# Design review: a minibinder against ADP-ribose pyrophosphatase

The starting design was a helical minibinder of 84 residues, modelled against an ADP-ribose pyrophosphatase from Actinomycetaceae.

Target sequence: MTELVDVRDDEHARLVRSSEHYHGHILDVVADDIELASTGASITREYIRHDDAVGILAVRDGAAGEEVLLIRQYRHPVRSLLWEIPAGLLDIEGEDKAVAAARELGEETDYEAESLTPLASFYTSPGCSDELLHVYLARGVSPSLSNFAREDEEAEIETHWFPFEDVAAAVLAGKLHSPSLVVAVLAYATNR

Starting binder: RLTIEEGIRRAEELARASREAGANISNASRLLEQFKRAYAAGELTEKQSRLVLQKFFKRVRRVLIGSGNSELWNRYKRDYAGLV

Modelled complex:
Amino acid sequence: MTELVDVRDDEHARLVRSSEHYHGHILDVVADDIELASTGASITREYIRHDDAVGILAVRDGAAGEEVLLIRQYRHPVRSLLWEIPAGLLDIEGEDKAVAAARELGEETDYEAESLTPLASFYTSPGCSDELLHVYLARGVSPSLSNFAREDEEAEIETHWFPFEDVAAAVLAGKLHSPSLVVAVLAYATNR
Amino acid sequence: RLTIEEGIRRAEELARASREAGANISNASRLLEQFKRAYAAGELTEKQSRLVLQKFFKRVRRVLIGSGNSELWNRYKRDYAGLV
């Protein structure tokens, strides 16, 4: 019986050599020479070595239904201002993922939540990166701070509460492109 | 885990080092000064104080990495971890 489950397979290929082509402070670019166990074929695979991440879909009740908290920021690789969910790297050793999600929500938006529960997870770009992103659903969301950094004249980051239905419609209309937002919104829509 | 006072000292050291390196941390500096006033006035809980310090470090991190000063950030990333 074929199981519908992704499986880690450390035996599928033998690592012959790993070369670091670029060592950055956020990411590394590596090339692995591998030998396939089934055929003995030699292949080179280039990819980005990256910390995993958390993303937070914060939901609150609004006058016309549920609202979600989005941030907008400039993403240079795509030369675009994207609406996204708050997110951050799992770069603190030993930190629980739900704790990291709560921390990132507060750091990015000045909100705190009464609960954070797993909603979805996905590899952000498995053809060229090893990053796994964990989306948490945040409920009981309320401001954690008053007035710090709201009027930052140099800020490129904008935060806003949107009606969930507007965001879901925008995703389906192809108007929003951040993968963490798209996954979070569609997962939440499916499970509501 | 750092105390809030230790965190303030480390934040001030990072701010000074960042300015000496030519990084534009005016946004983060305003946050730190606002925080120090609120903290001295007893207006913040410990949880809120940790959060504001975490925001300071994260803003400086963004500037330092974007300005080619990642080595300077690496000297202080343990202080950031110590505020969690």

The binder's third helix lay at the centre of the interface. Its Leu51 and Gln54 rested against the target helix bearing Arg103, Gly106 and Glu107, while its Lys47, Lys55 and Lys58 paired with acidic side chains. On one flank, the second helix gathered around target loop residue Phe148. On the other, binder Tyr80 hydrogen-bonded to target Arg103 and Glu107.

All structures and binding outcomes here were computed, and would take experiments to confirm. Each trial was compared with the best design up to that point, called the reference.

## Trial 1: K55W

K55W, in the third helix, sharply reduced predicted binding. The lysine had lain against target Glu107 and formed a salt bridge with Asp110. With tryptophan, the binder could not be placed reliably, perhaps because a bulky, neutral ring suited this acidic patch poorly.

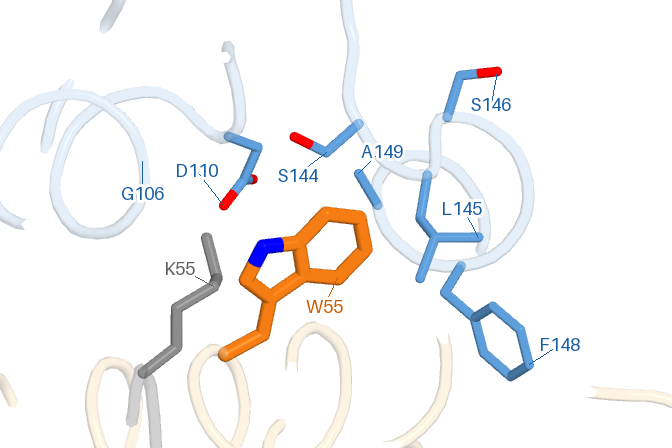
K55W, with the old side chain in gray, the new one in orange, and target residues including Asp110, Leu145 and Phe148 in blue. Only one of the repeated predictions is pictured each time, with dashes for its possible hydrogen bonds; the text counts only contacts that most of the models share.

## Trial 2: K55Y

Predicted binding also fell steeply with K55Y, which likewise left the binding pose uncertain. Tyrosine can donate a hydrogen bond, but that was apparently no substitute for a positive charge facing target Asp110.

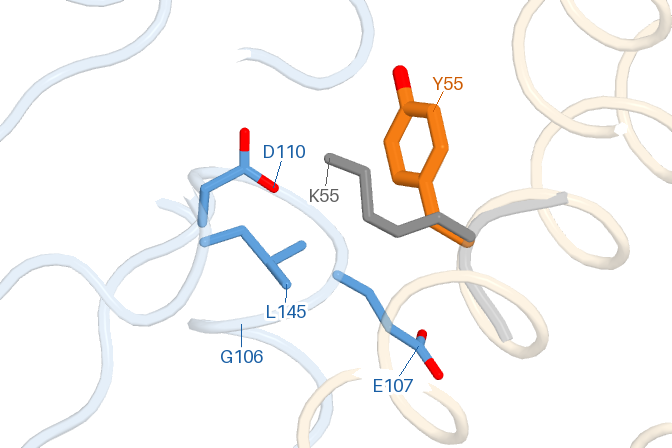
K55Y laid onto the earlier design's pose, beside target Gly106, Glu107, Asp110 and Leu145.

## Trial 3: Q54R

Q54R, also in the third helix, was expected to enhance affinity greatly. Arginine kept the glutamine's packing against target Arg103 and Glu107 and added a salt bridge to Glu107, a likely source of the gain. Elsewhere, binder Arg59 now touched target Glu153, and binder Ala81 met target Ile92. This design became the reference.

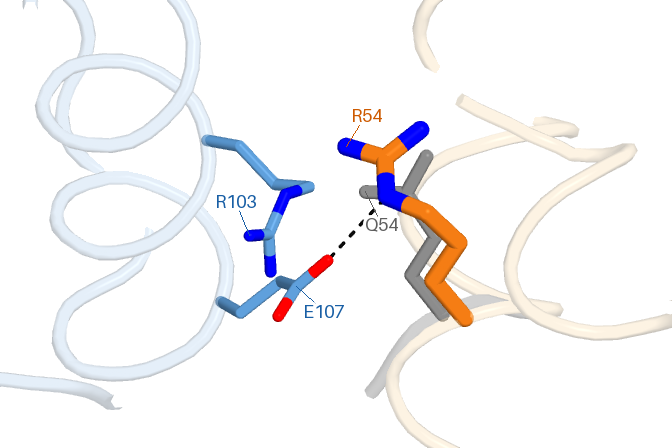
Q54R with target Arg103 and Glu107.

## Trial 4: S70A

S70A, in the fourth helix, left predicted binding essentially unchanged. Alanine still touched target His25 but lacked the serine's hydrogen bond to it, suggesting that this bond contributed little. Binder Arg59 and Arg61 also lost contact with target Glu153 and Asp91, respectively. Serine was retained.

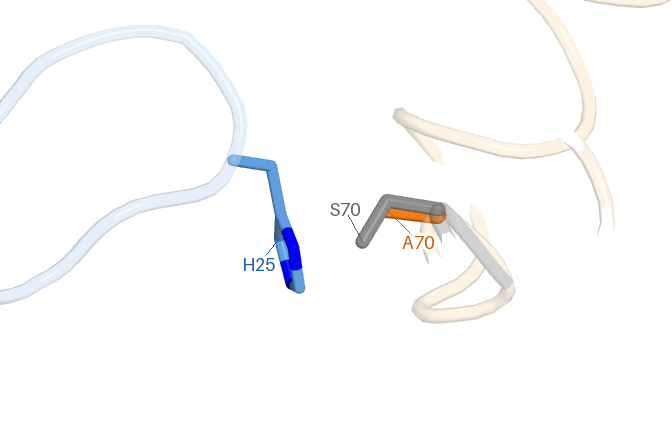
S70A beside target His25.

## Trial 5: Q48L

Predicted binding was reduced by Q48L, in the third helix. Leucine preserved the packing against target Leu145 but could not reproduce the glutamine's hydrogen bond to the backbone of Ser144. That bond probably helped secure the helix against this target loop, and glutamine stayed.

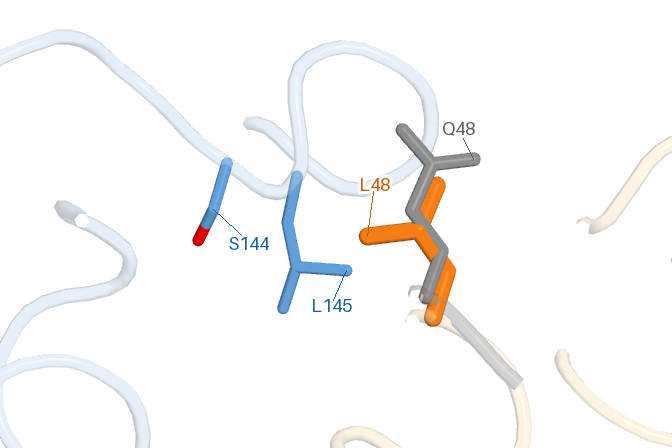
Q48L with target Ser144 and Leu145.

## Trial 6: K58R

K58R was expected to reduce affinity substantially. Like lysine, arginine at this third-helix position formed salt bridges with target Glu104, Glu107 and Glu108 while lying near the positive Arg103. Binder Ser70 lost its hold on target His25, but the contacts did not readily explain so large a drop.

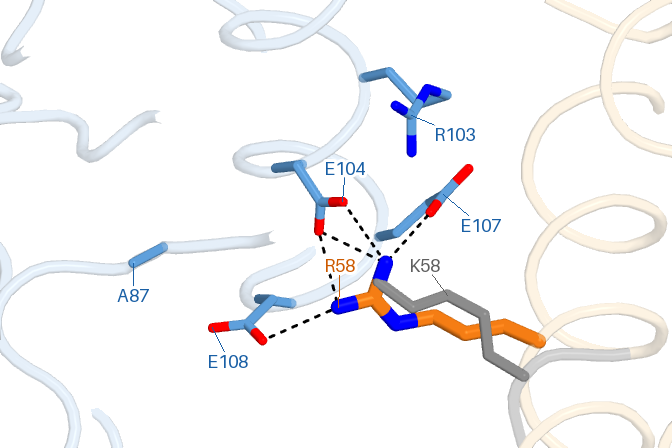
K58R among target Arg103, Glu104, Glu107 and Glu108.

## Trial 7: F35V

With F35V, in the second helix, predicted binding held about steady. The phenylalanine had rested on target Phe148, which the smaller valine only grazed. Binder Leu31 and Ile65 lost their packing too, while binder Arg59 traded contact with target Glu153 for a salt bridge to Asp152, possibly compensating. The mutation was not kept.

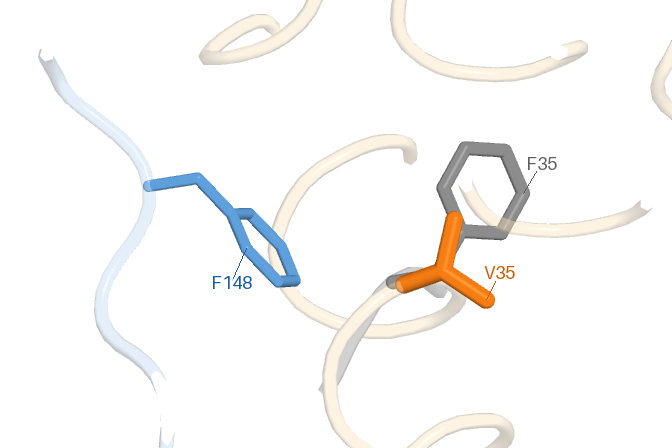
F35V next to target Phe148.

## Trial 8: R30Q

R30Q made no appreciable difference to predicted binding. In the reference, this second-helix arginine formed a salt bridge with target Asp152, whereas glutamine merely brushed Glu151. The hydrogen bond from binder Ser70 to target His25 also disappeared. Neither interaction seemed essential, though arginine remained in the reference.

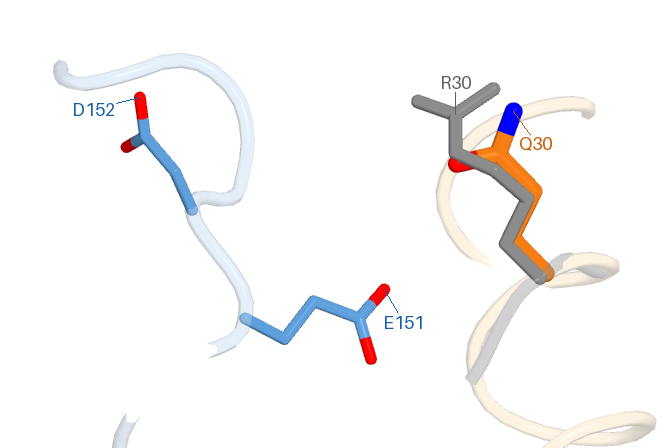
R30Q near target Glu151 and Asp152.

## Trial 9: L51R

A large reduction in predicted binding followed L51R. The leucine had nestled against target Gly106, Glu107 and Leu145, and no dependable pose emerged with arginine. Despite the acidic surroundings, this spot on the third helix probably needed a compact, nonpolar side chain.

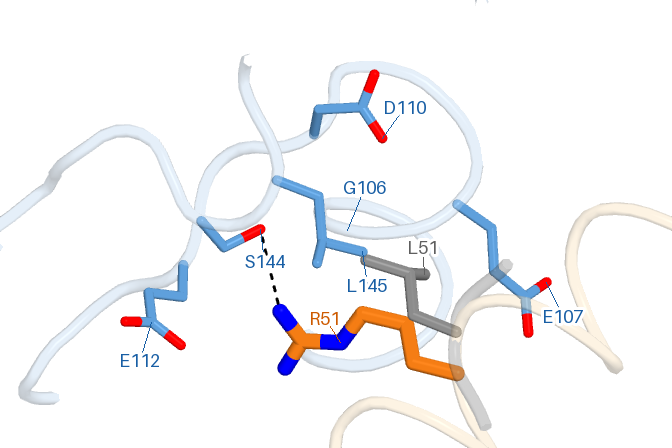
L51R with target residues including Gly106, Glu107 and Leu145.

## Trial 10: K55R

K55R strongly reduced predicted binding. In the reference, the lysine paired with target Asp110 and Glu153 and touched Leu145. Arginine kept the Asp110 bridge but exchanged the other contacts for hydrogen bonds to the backbone of target Gly106 and Thr109, and binder Ser70 parted from target His25. Together with the aromatic mutations, this suggested that lysine's slender shape mattered and that charge alone was insufficient.

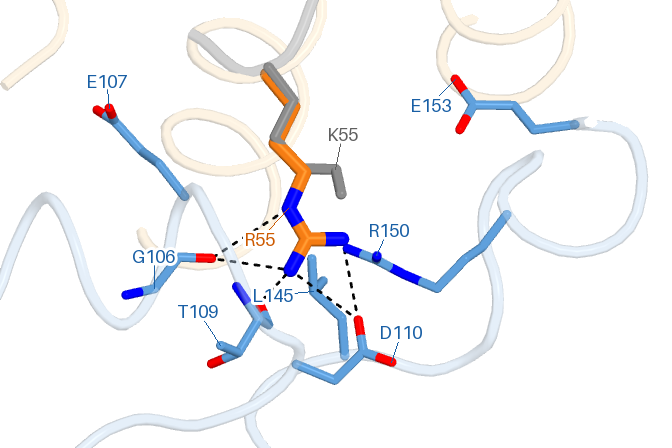
K55R with target residues including Gly106, Thr109, Asp110 and Glu153.

## Trial 11: L31W

Expected affinity was about the same with L31W, in the second helix. Tryptophan extended the leucine's contact with target Phe148 to Ala149 and Asp152. Meanwhile, binder Arg59 left target Glu153 and replaced binder Arg30 as the partner of target Asp152. Covering more of this loop brought no evident benefit, so leucine stayed.

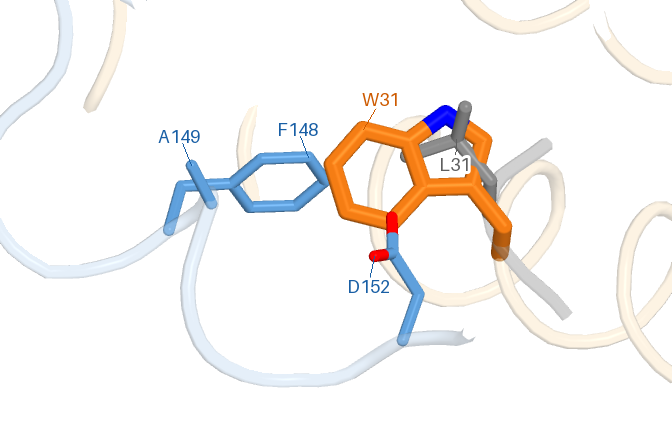
L31W beside target Phe148, Ala149 and Asp152.

## Trial 12: K47R

K47R, in the third helix, was roughly neutral for predicted binding and was not adopted. Either side chain formed a salt bridge with target Glu112, so charge seemed to count for more than shape here. Binder Arg30 lost its bridge to target Asp152, and binder Arg59 its contact with target Glu153.

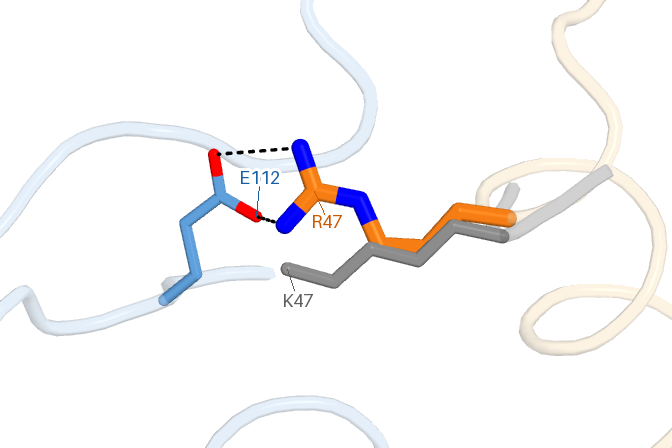
K47R with target Glu112.

## Trial 13: W73F

W73F, in the fourth helix, improved predicted binding. Tryptophan had made no consistent contact with the target, whereas phenylalanine settled against target His25, perhaps because the smaller ring fitted more easily. Binder Arg59 gained a salt bridge to target Asp152, and binder Val84 met target Ile92, although binder Leu31 and Lys58 gave up some contacts. The mutation joined Q54R in the reference.

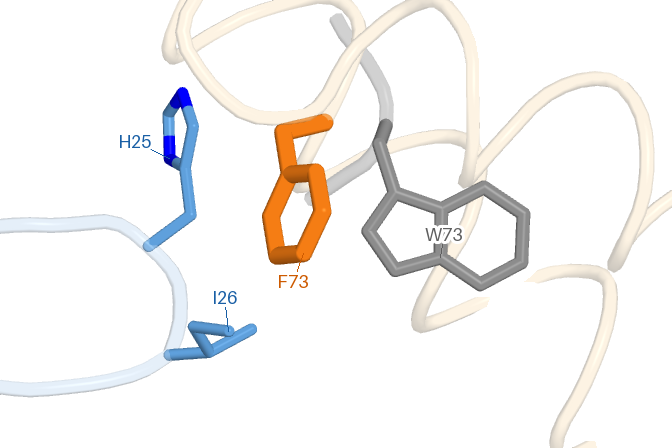
W73F near target His25 and Ile26.

## Trial 14: A81I

Predicted binding hardly moved with A81I, in the fourth helix. Isoleucine leaned on target Ile92, which alanine had scarcely reached, but binder Arg54 no longer packed against target Arg103. These changes may have offset each other, and alanine was kept.

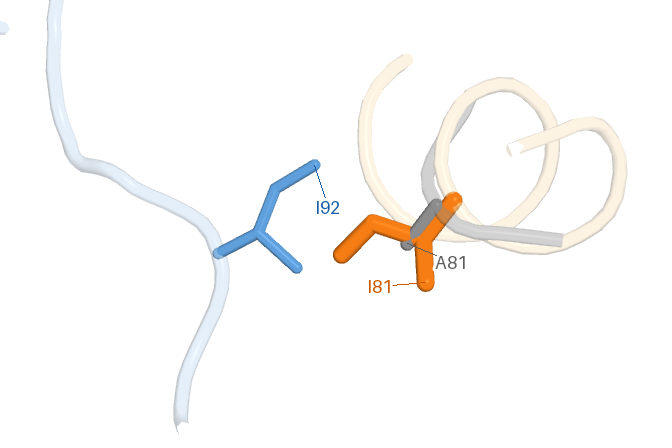
A81I beside target Ile92.

## Trial 15: Q34V

Q34V, in the second helix, left expected affinity much as it was. Valine still touched target Phe148 but lost the glutamine's hydrogen bond to that residue's backbone. Binder Leu31 and Leu44 came into contact with the same phenylalanine, so nonpolar packing may have made up the difference. The reference did not change.

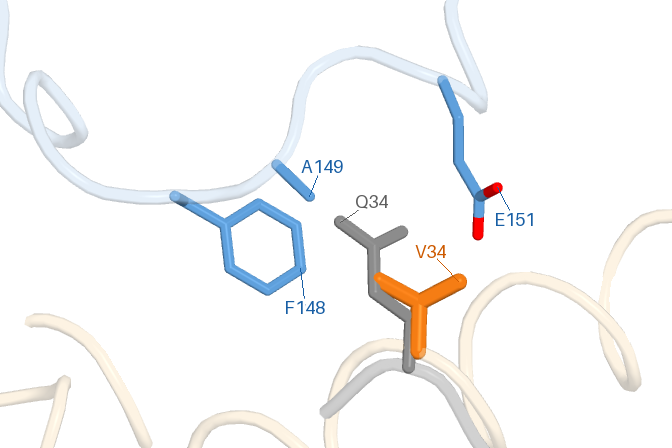
Q34V with target Phe148, Ala149 and Glu151.

## Trial 16: R54E

R54E was expected to reduce affinity severely. Arginine had packed against target Arg103 and paired with Glu107, while the glutamate variant had no trustworthy placement. Repulsion from Glu107 would fit the order seen at this position: positive arginine was favored over both neutral glutamine and negative glutamate.

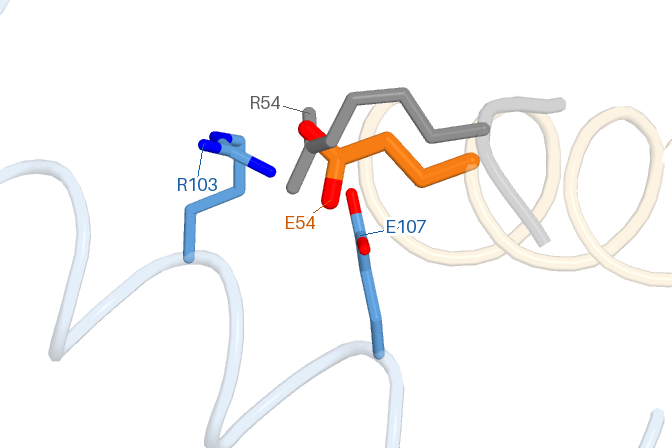
R54E with target Arg103 and Glu107.

## Trial 17: Y80K

Y80K, in the fourth helix, reduced predicted binding. Tyrosine had lain against target Ile92, Arg103 and Glu107, hydrogen-bonding to Arg103 and Glu107. Lysine offered a salt bridge to Glu107 but brought positive charge close to Arg103. That repulsion and the lost ring contacts probably outweighed the new bridge, along with contacts regained by binder Leu31 and Lys58.

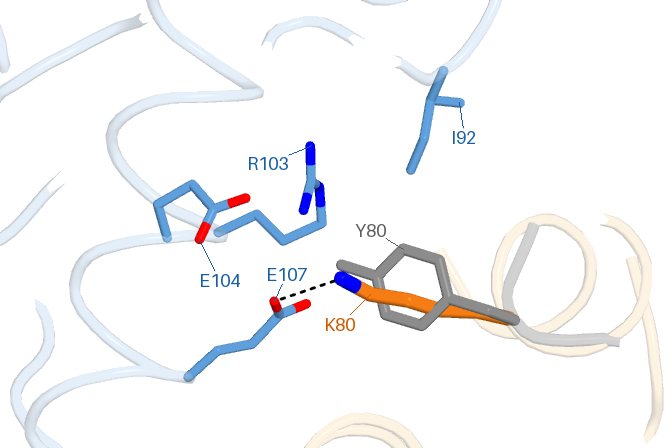
Y80K among target Ile92, Arg103, Glu104 and Glu107.

## The final design: Q54R+W73F

The best design overall carried Q54R+W73F, and its predicted binding was greatly improved over the start, with a confidently modelled interface.

Final binder: RLTIEEGIRRAEELARASREAGANISNASRLLEQFKRAYAAGELTEKQSRLVLRKFFKRVRRVLIGSGNSELFNRYKRDYAGLV

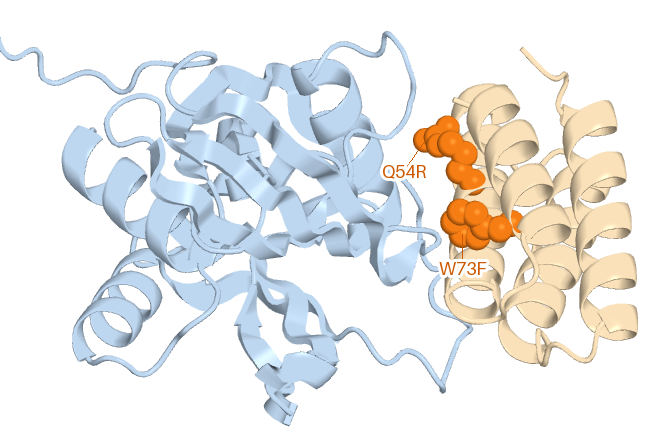
The whole final complex, with the target in pale blue, the binder in pale orange and the Q54R+W73F side chains as orange spheres.

## What this target wants from a binder

The predictions favored a positively charged helix facing target Glu104, Glu107, Asp110 and Glu112. On the binder, that meant arginine at 54, lysine specifically at 55 and 58, and either at 47. Around those charges, they favored nonpolar Leu51, a hydrogen-bonding Gln48 against the target's Ser144 backbone, Tyr80 across target Arg103 and Glu107, and Phe73 against target His25.

The mutations to avoid, by these predictions, were aromatic rings at binder position 55, arginine at 51, 55 or 58, negative charge at 54, leucine at 48 and lysine at 80. Binder positions 30, 31, 34 and 35, facing the target's Phe148 loop, tolerated the mutations tried, as did 70 and 81, but none of those changes was expected to enhance affinity.